# Substitutions in a minibinder against a Lactobacillaceae methyltransferase-domain protein

The target was the methylated-DNA-[protein]-cysteine S-methyltransferase DNA binding domain-containing protein from Lactobacillaceae.

Target sequence: MKKIFWDEVKFHKVKFYFTVTPAGINFINNPNTGISNIYNFYPKLDAEFKLGDTTTKPYRKELAQYLSGKRTTFDLPVDIDEDADTQRIYQLIQQIPYGTTTNLIDFCKQHELDTKQVKKAILTNPLIIWIPTHRIVGIDYAASYRKVADLNYYLIQLEQSNY

Starting minibinder: NDVDENGNITKISALKVMAKAYPKLSKKAIKSIYKQLIGETEDDAKVTPKEFKMLMQRARAEAAAQ

Folding the sequences together gives this model.
């Protein structure tokens, strides 16, 4: 059984919950969900959840700085439990500069990636914001993802207004 | 309370069980715990066994802090 620390970050009317393992941040909740949203991304997770302490404070600070427009990159470790192909896709997405976007088709062509595989990685991103999948546009979101699409638009506007 | 074929209960049943198990918690505190762990859902929304375990653990910790 893993020990996972959770905490929240709030900026204006926007609130997120996140979790941190001993190796790094591994989850931020999608809009209109709570901490249990983590099980949609890590369905085999067997963990004890503890309210944040000194371990979560540095991550909360970086998220707060980003949401306020004062931070353009994240410096703390990430602990994503994903296969190697998905981790590579996220690494490439992290190379998209703050305040910019790229189209899904162009991104996949540039990196010789399968469009379906990249779209799946984007739609199942367990660590939104920190892994900047919002910087990839041109995805036709199903109605069930409308709140995610709205958040992505907000994050794009936030970055562009501060770049 | 009303458990379906997958072991799920409703939001309303989960809130009632939490209130009965931890009577020191206000109804507002119980609803706040639910929103924090699960989010905004309809009264008949399903709560999985893992989610319910999280709710009860959080309610226990909150009640102990009173």
């Amino acid at each position: 059984m893993k020990k996972i620390f959770w905490d929240e970050v709030k900026f204006h009317k926007v609130k997120f919950y996140f979790t941190v393992t001993p190796a790094g941040i591994n989850f931020i909740n999608n809009p209109n969900t709570g901490i249990s949203n983590i099980y949609n991304f890590y369905p085999k997770l067997d963990a004890e959840f503890k309210l944040g302490d000194t371990t979560t404070k540095p991550y909360r600070k970086e998220l707060a700085q980003y949401l306020s427009g004062k931070r353009t990159t994240f410096d703390l470790p990430v602990d994503i439990d994903e296969d190697a192909d998905t981790q590579r896709i996220y690494q490439l997405i992290q190379q998209i500069p703050y305040g910019t976007t790229t189209n899904l088709i162009d991104f996949c062509k540039q990196h010789e990636l399968d469009t379906k595989q990249v779209k799946k990685a984007i739609l199942t991103n367990p660590l939104i914001i920190w892994i900047p999948t919002h910087r990839i546009v041109g995805i036709d979101y199903a109605a069930s993802y409308r709140k995610v699409a709205d958040l992505n638009y907000y994050l794009i506007q936030l970055e562009q207004s501060n770049y | 309370n009303d458990v379906d074929e997958n072991g799920n209960i409703t939001k309303i049943s989960a809130l009632k069980v939490m209130a009965k198990a931890y009577p020191k918690l206000s109804k507002k505190a119980i609803k706040s715990i639910y929103k924090q762990l699960i989010g905004e859902t309809e009264d008949d929304a399903k709560v999985t066994p893992k989610e319910f375990k999280m709710l009860m653990q959080r309610a226990r910790a909150e009640a102990a802090a009173q």

All structures and outcomes here were computed by a predictive model, and none was measured.

## Step 1: G39L

Binder G39, in the loop after helix 2, lightly brushed target N32, T33 and G34. With leucine there, the design was predicted to underperform the running best, and glycine stayed. The binder adopted a different pose, in which L39 had no lasting contact with the target. The loop may need glycine's small size or its unusual backbone freedom.

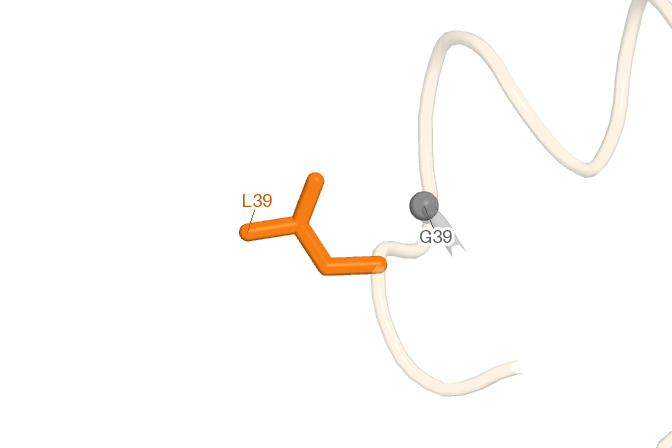
G39L with the old binder overlaid on the new pose, the old side chain gray and the new one orange; target residues, blue in close-ups, are too distant to appear. Here and below, any dashes link polar atoms that lie close in one sampled model; the discussion ignores those that don't recur across predictions.

## Step 2: K35S/E51R

Binder K35 in helix 2 grazed target G34, while binder E51 in helix 3 rested against target S36 and hydrogen-bonded to it. Swapping in K35S/E51R left a far weaker predicted binder, and the pair was dropped. The variant could not be placed reliably on the target. Replacing a hydrogen-bond acceptor with a long cation may have disturbed the S36 contact, but neither substitution was tested alone.

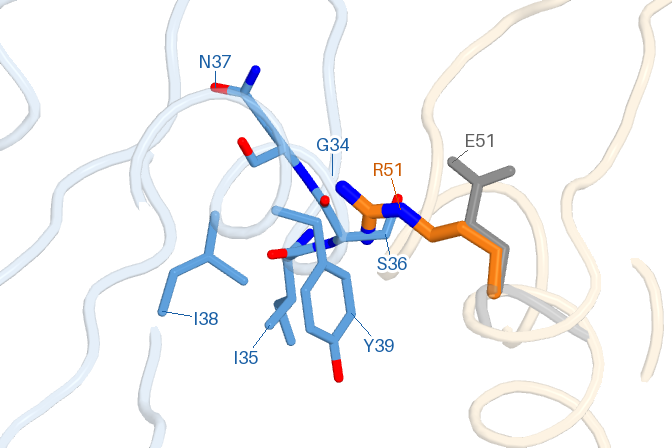
E51R, with the variant overlaid on the earlier pose beside target G34 through Y39.

## Step 3: M54V

Binder M54 in helix 3 lay against target I35, S36, Y39 and F49. M54V was a predicted loss for binding and was discarded. No dependable pose emerged. Valine is shorter than methionine and plausibly covered too little of this largely hydrophobic patch to anchor this version of the binder.

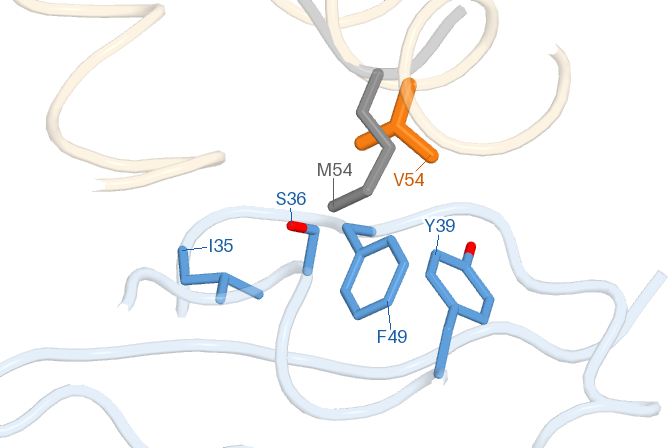
M54V with target I35, S36, Y39 and F49.

## Step 4: M54R

The same binder methionine, spanning target I35, S36, Y39 and F49, was next changed to arginine. The prediction fell far below the running best, so M54 remained. Again the binder's placement was uncertain. Arginine has ample reach, but burying its charge among nonpolar side chains was probably costly.

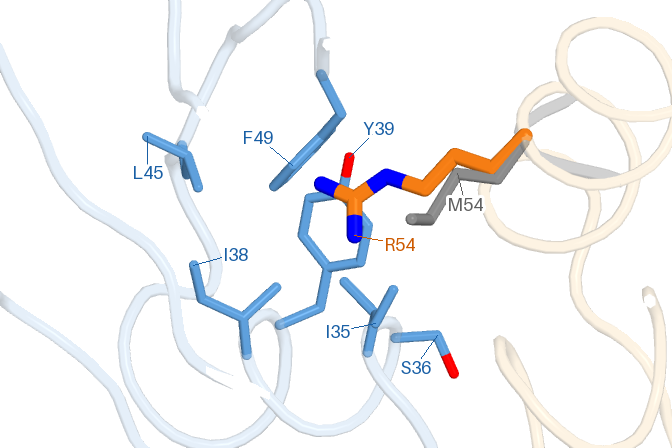
M54R, with the variant overlaid on the earlier pose near target I35, S36, Y39 and F49.

## Step 5: N1S

Binder N1, in the N-terminal loop, had no persistent contact with the target. Swapping in serine gave a binder predicted to be about equally good, and N1 was retained. Serine did not engage the target either, which likely explains the indifference.

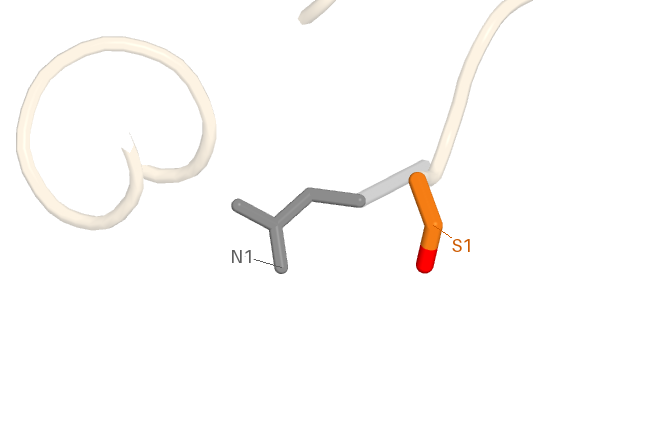
N1S, with no target residue near enough to draw.

## Step 6: L37Y

Binder L37 in helix 2 used its backbone to hydrogen-bond with target I35 and S36. L37Y was computed to be roughly binding-neutral and was not adopted. The pose changed, however, and Y37 had no stable target partner. The contacts do not explain why the two arrangements fared alike, and the tie is no evidence that tyrosine fitted the original site.

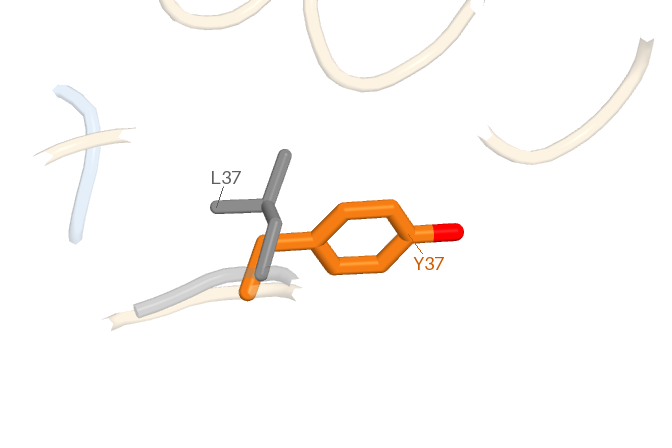
L37Y, with the old binder overlaid on the new pose and no target residue in drawing range.

## Step 7: E40A

Binder E40, in the loop between helices 2 and 3, only skimmed target N32. E40A about matched the running best in the prediction and was set aside. Alanine made no consistent contact, suggesting that the glutamate side chain had contributed little.

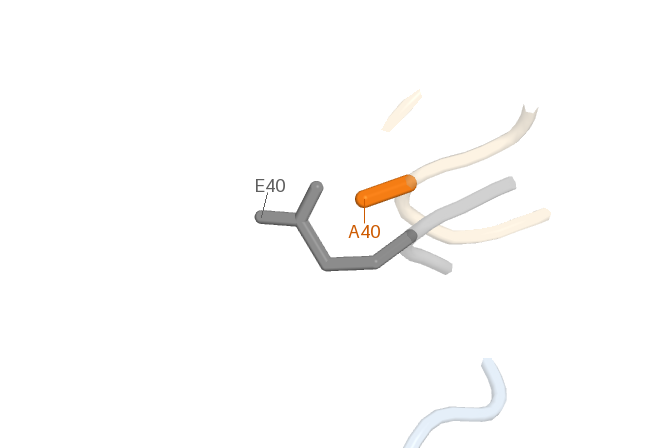
E40A, with no target residue close enough to show.

## Step 8: K35E/K50R

Binder K35 lay just within reach of target G34. Binder K50 in helix 3 leaned on target Y39 and hydrogen-bonded to the backbone of target P43 and L45. Swapping in K35E/K50R produced a stronger predicted binder, which became the running best.

Binder E35 grazed target Y17 and G34. R50 kept the Y39 contact and the P43 bond but not the L45 bond, and binder M54 lost its contact with target I35. These changes do not readily explain the gain. Arginine's flat, charged end can suit an aromatic neighbour such as Y39, but the credit cannot be assigned to either substitution.

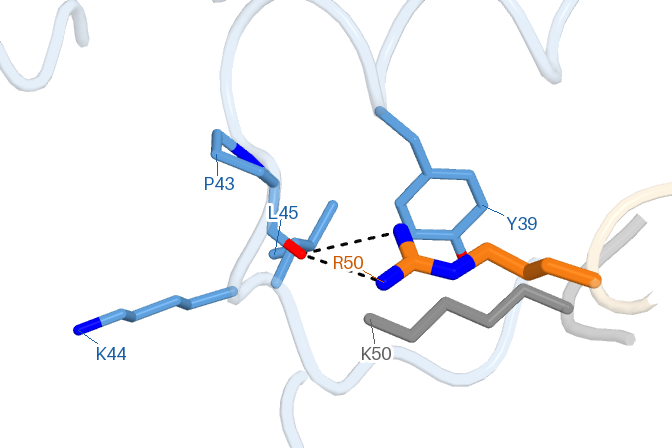
K50R with target Y39, P43, K44 and L45.

## Step 9: L37M

In the new running best, binder L37 touched target I35 as well as making its backbone hydrogen bonds to I35 and S36. L37M was a large predicted gain for binding and was carried forward.

M37 preserved those interactions and also reached target W6, while binder M54 regained its contact with target I35. Methionine is unbranched and flexible, and its sulfur interacts well with aromatic rings. It probably fitted the surface between W6 and I35 better than branched leucine or bulky tyrosine could.

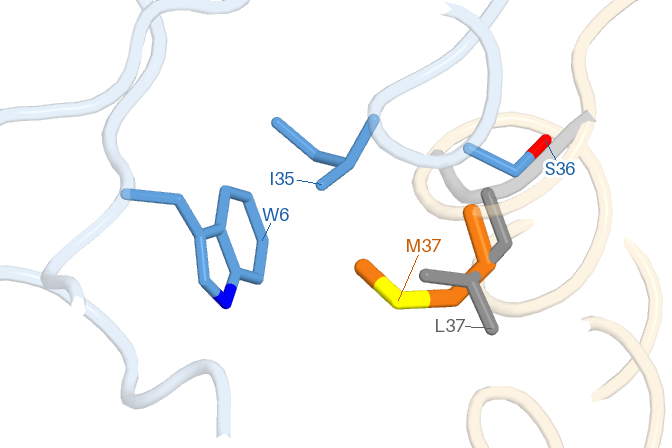
L37M with target W6, I35 and S36.

## Step 10: I38V

Binder I38, at the end of helix 2, shared a backbone hydrogen bond with target G34. I38V was modelled as about level with the running best, and isoleucine stayed. Valine kept the bond, presumably because a similar branched, nonpolar side chain supported the same backbone shape.

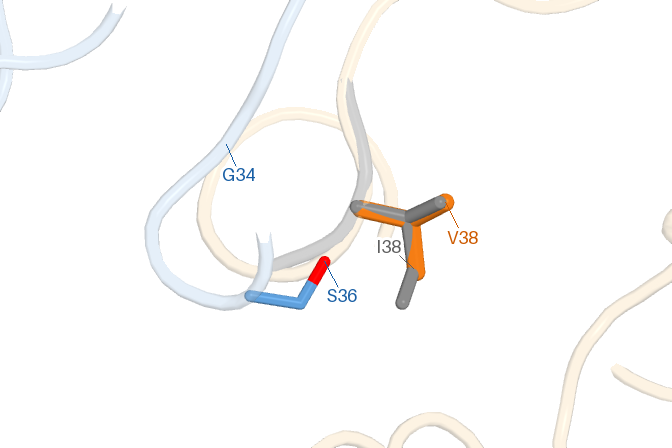
I38V with target G34 and S36.

## Step 11: I38N/E40L

Binder I38 bonded backbone to backbone with target G34. Binder E40 by now did the same with target N32 and also rested against it. Swapping in I38N/E40L left a much weaker binder in the prediction, and both were rejected.

N38 hydrogen-bonded to target S36 in place of G34, while L40 kept the backbone bond to N32 but no longer nestled against it. A polar side chain at position 38 may have pulled the segment out of alignment, although the leucine could also have contributed.

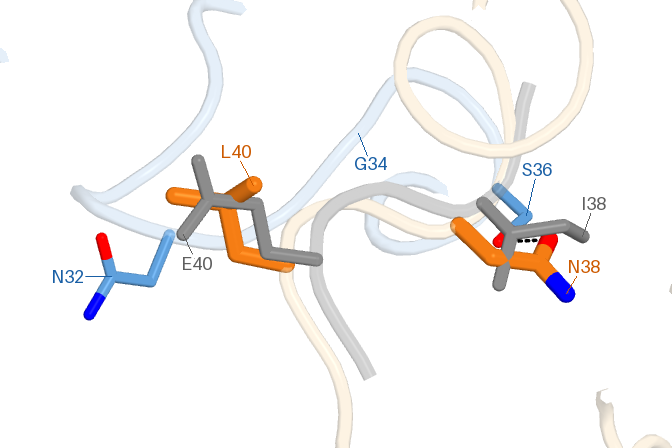
I38N/E40L with target N32, G34 and S36.

## Step 12: I12K

Binder I12 in helix 1 made no sustained contact with the target. I12K was predicted to be essentially binding-neutral and was not kept. Lysine found no target partner either, so its charge probably lay too far from the interface to matter.

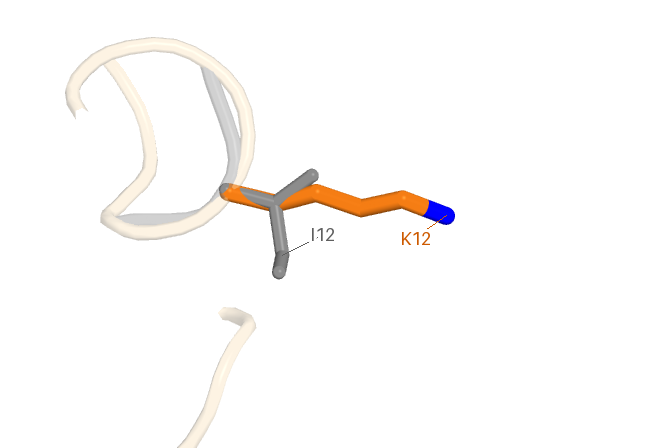
I12K, with no target residue near enough to appear.

## Step 13: E40P

Binder E40, which lay against target N32 and bonded to its backbone, was replaced with proline. The variant's predicted standing was about that of the running best, which remained unchanged. P40 still touched N32, but the hydrogen bond disappeared, consistent with proline's lack of a backbone NH. Either the bond was worth little or a stiffer loop made up for it.

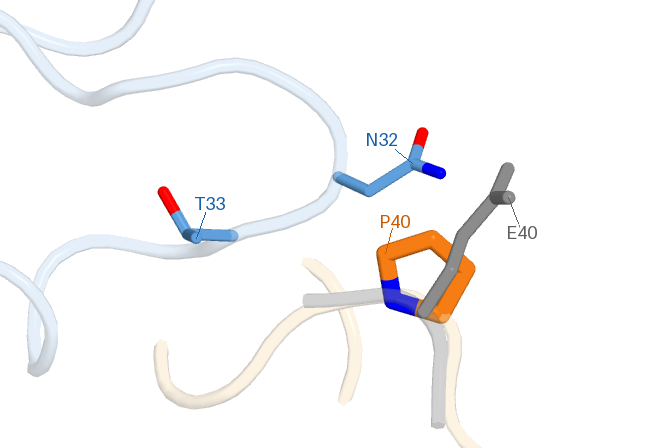
E40P with target N32 and T33.

## Step 14: E51Y

Binder E51 both touched target S36 and hydrogen-bonded to it. Swapping in tyrosine weakened the predicted binding, and glutamate was retained. Y51 still lay against S36 but formed no hydrogen bond. A flexible carboxylate likely suited this small polar residue better than a large, rigid ring did.

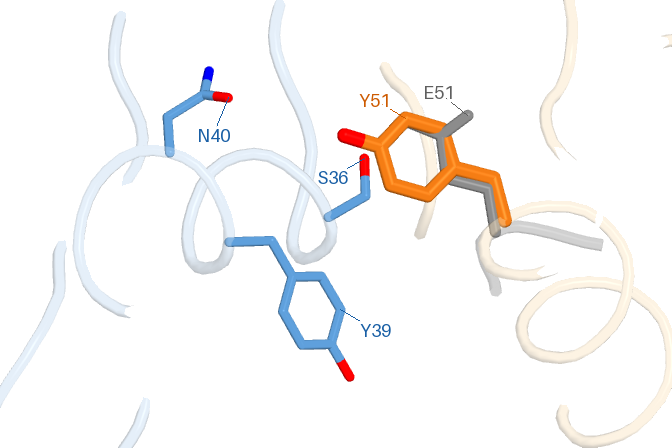
E51Y with target S36, Y39 and N40.

## Step 15: M54V

M54V was tried again, now in a binder carrying E35, M37 and R50, where M54 contacted target I35, S36 and F49. This time it was computed to be about binding-neutral, and methionine stayed.

V54 reached only F49. Binder E51 lost its hold on target S36, while binder R50 gained a hydrogen bond to the backbone of target L45. That bond, or the added support from M37, may have offset a shortening that was costly in step 3. The effect of a substitution depended on the design around it.

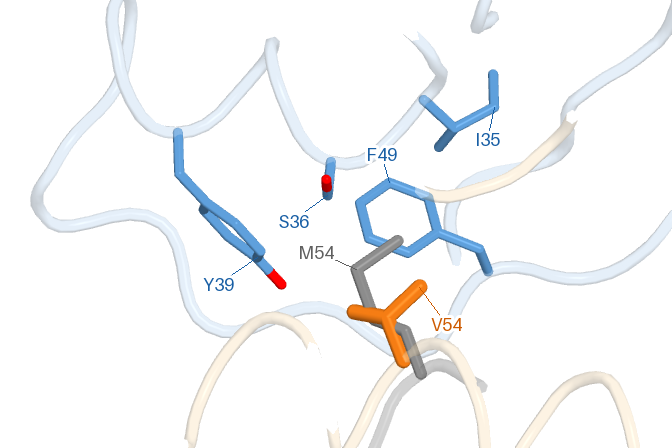
M54V beside target I35, S36, Y39 and F49.

## Step 16: G39N

Binder G39 still sat in glancing contact with target N32, T33 and G34. G39N was a large predicted loss for binding and was dropped. No reliable pose was found. Since both nonpolar leucine and polar asparagine did worse here, the likely requirement was minimal bulk where the two loops approached each other.

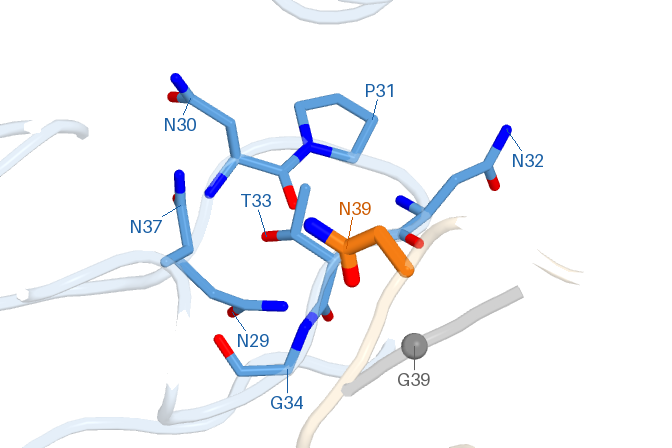
G39N, with the variant overlaid on the earlier pose near target N29 through G34 and N37.

## The final design

The overall best design came from step 9 and carried K35E/L37M/K50R. It was predicted to bind far better than the start, with a confidently modelled interface.

Final sequence: NDVDENGNITKISALKVMAKAYPKLSKKAIKSIYEQMIGETEDDAKVTPREFKMLMQRARAEAAAQ

In the final model, binder E35 also formed a salt bridge with target K15, a possible contributor to the gain in step 8, and binder R58 rested against target W6.

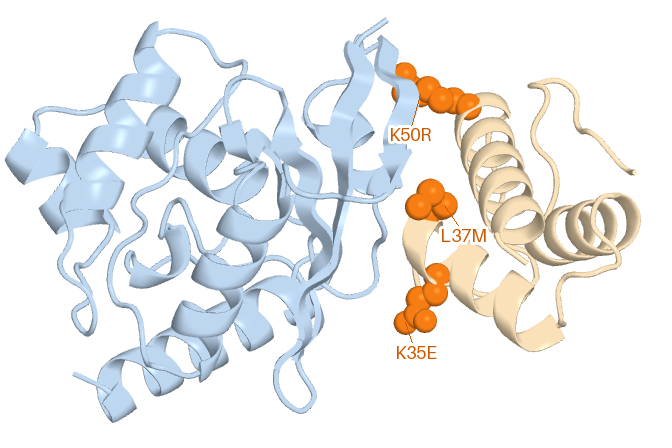
The final complex, with the target pale blue, the binder pale orange and the K35E/L37M/K50R side chains as orange spheres.

## What this target wants from a binder

The predictions favored a binder whose residues 36 to 38 hydrogen-bonded to the backbone of target G34, I35 and S36. Side chains built on that alignment: binder Q36 covered target W6 and Y17, and a flexible, nonpolar methionine at 37 bridged target W6 and I35. Position 38 accepted isoleucine or valine, whereas 39 favored glycine.

On helix 3, the predictions favored a hydrophobic residue at 54 facing target F49, with methionine more dependable than valine, and glutamate at 51 facing target S36. Acidic E35 near target K15 and basic R50 against target Y39 were favored as a pair. Binder positions 1, 12 and 40 tolerated the single substitutions tried.

The changes to avoid, by these predictions, were added bulk at binder position 39, arginine at 54, tyrosine at 51, and the combinations K35S/E51R and I38N/E40L.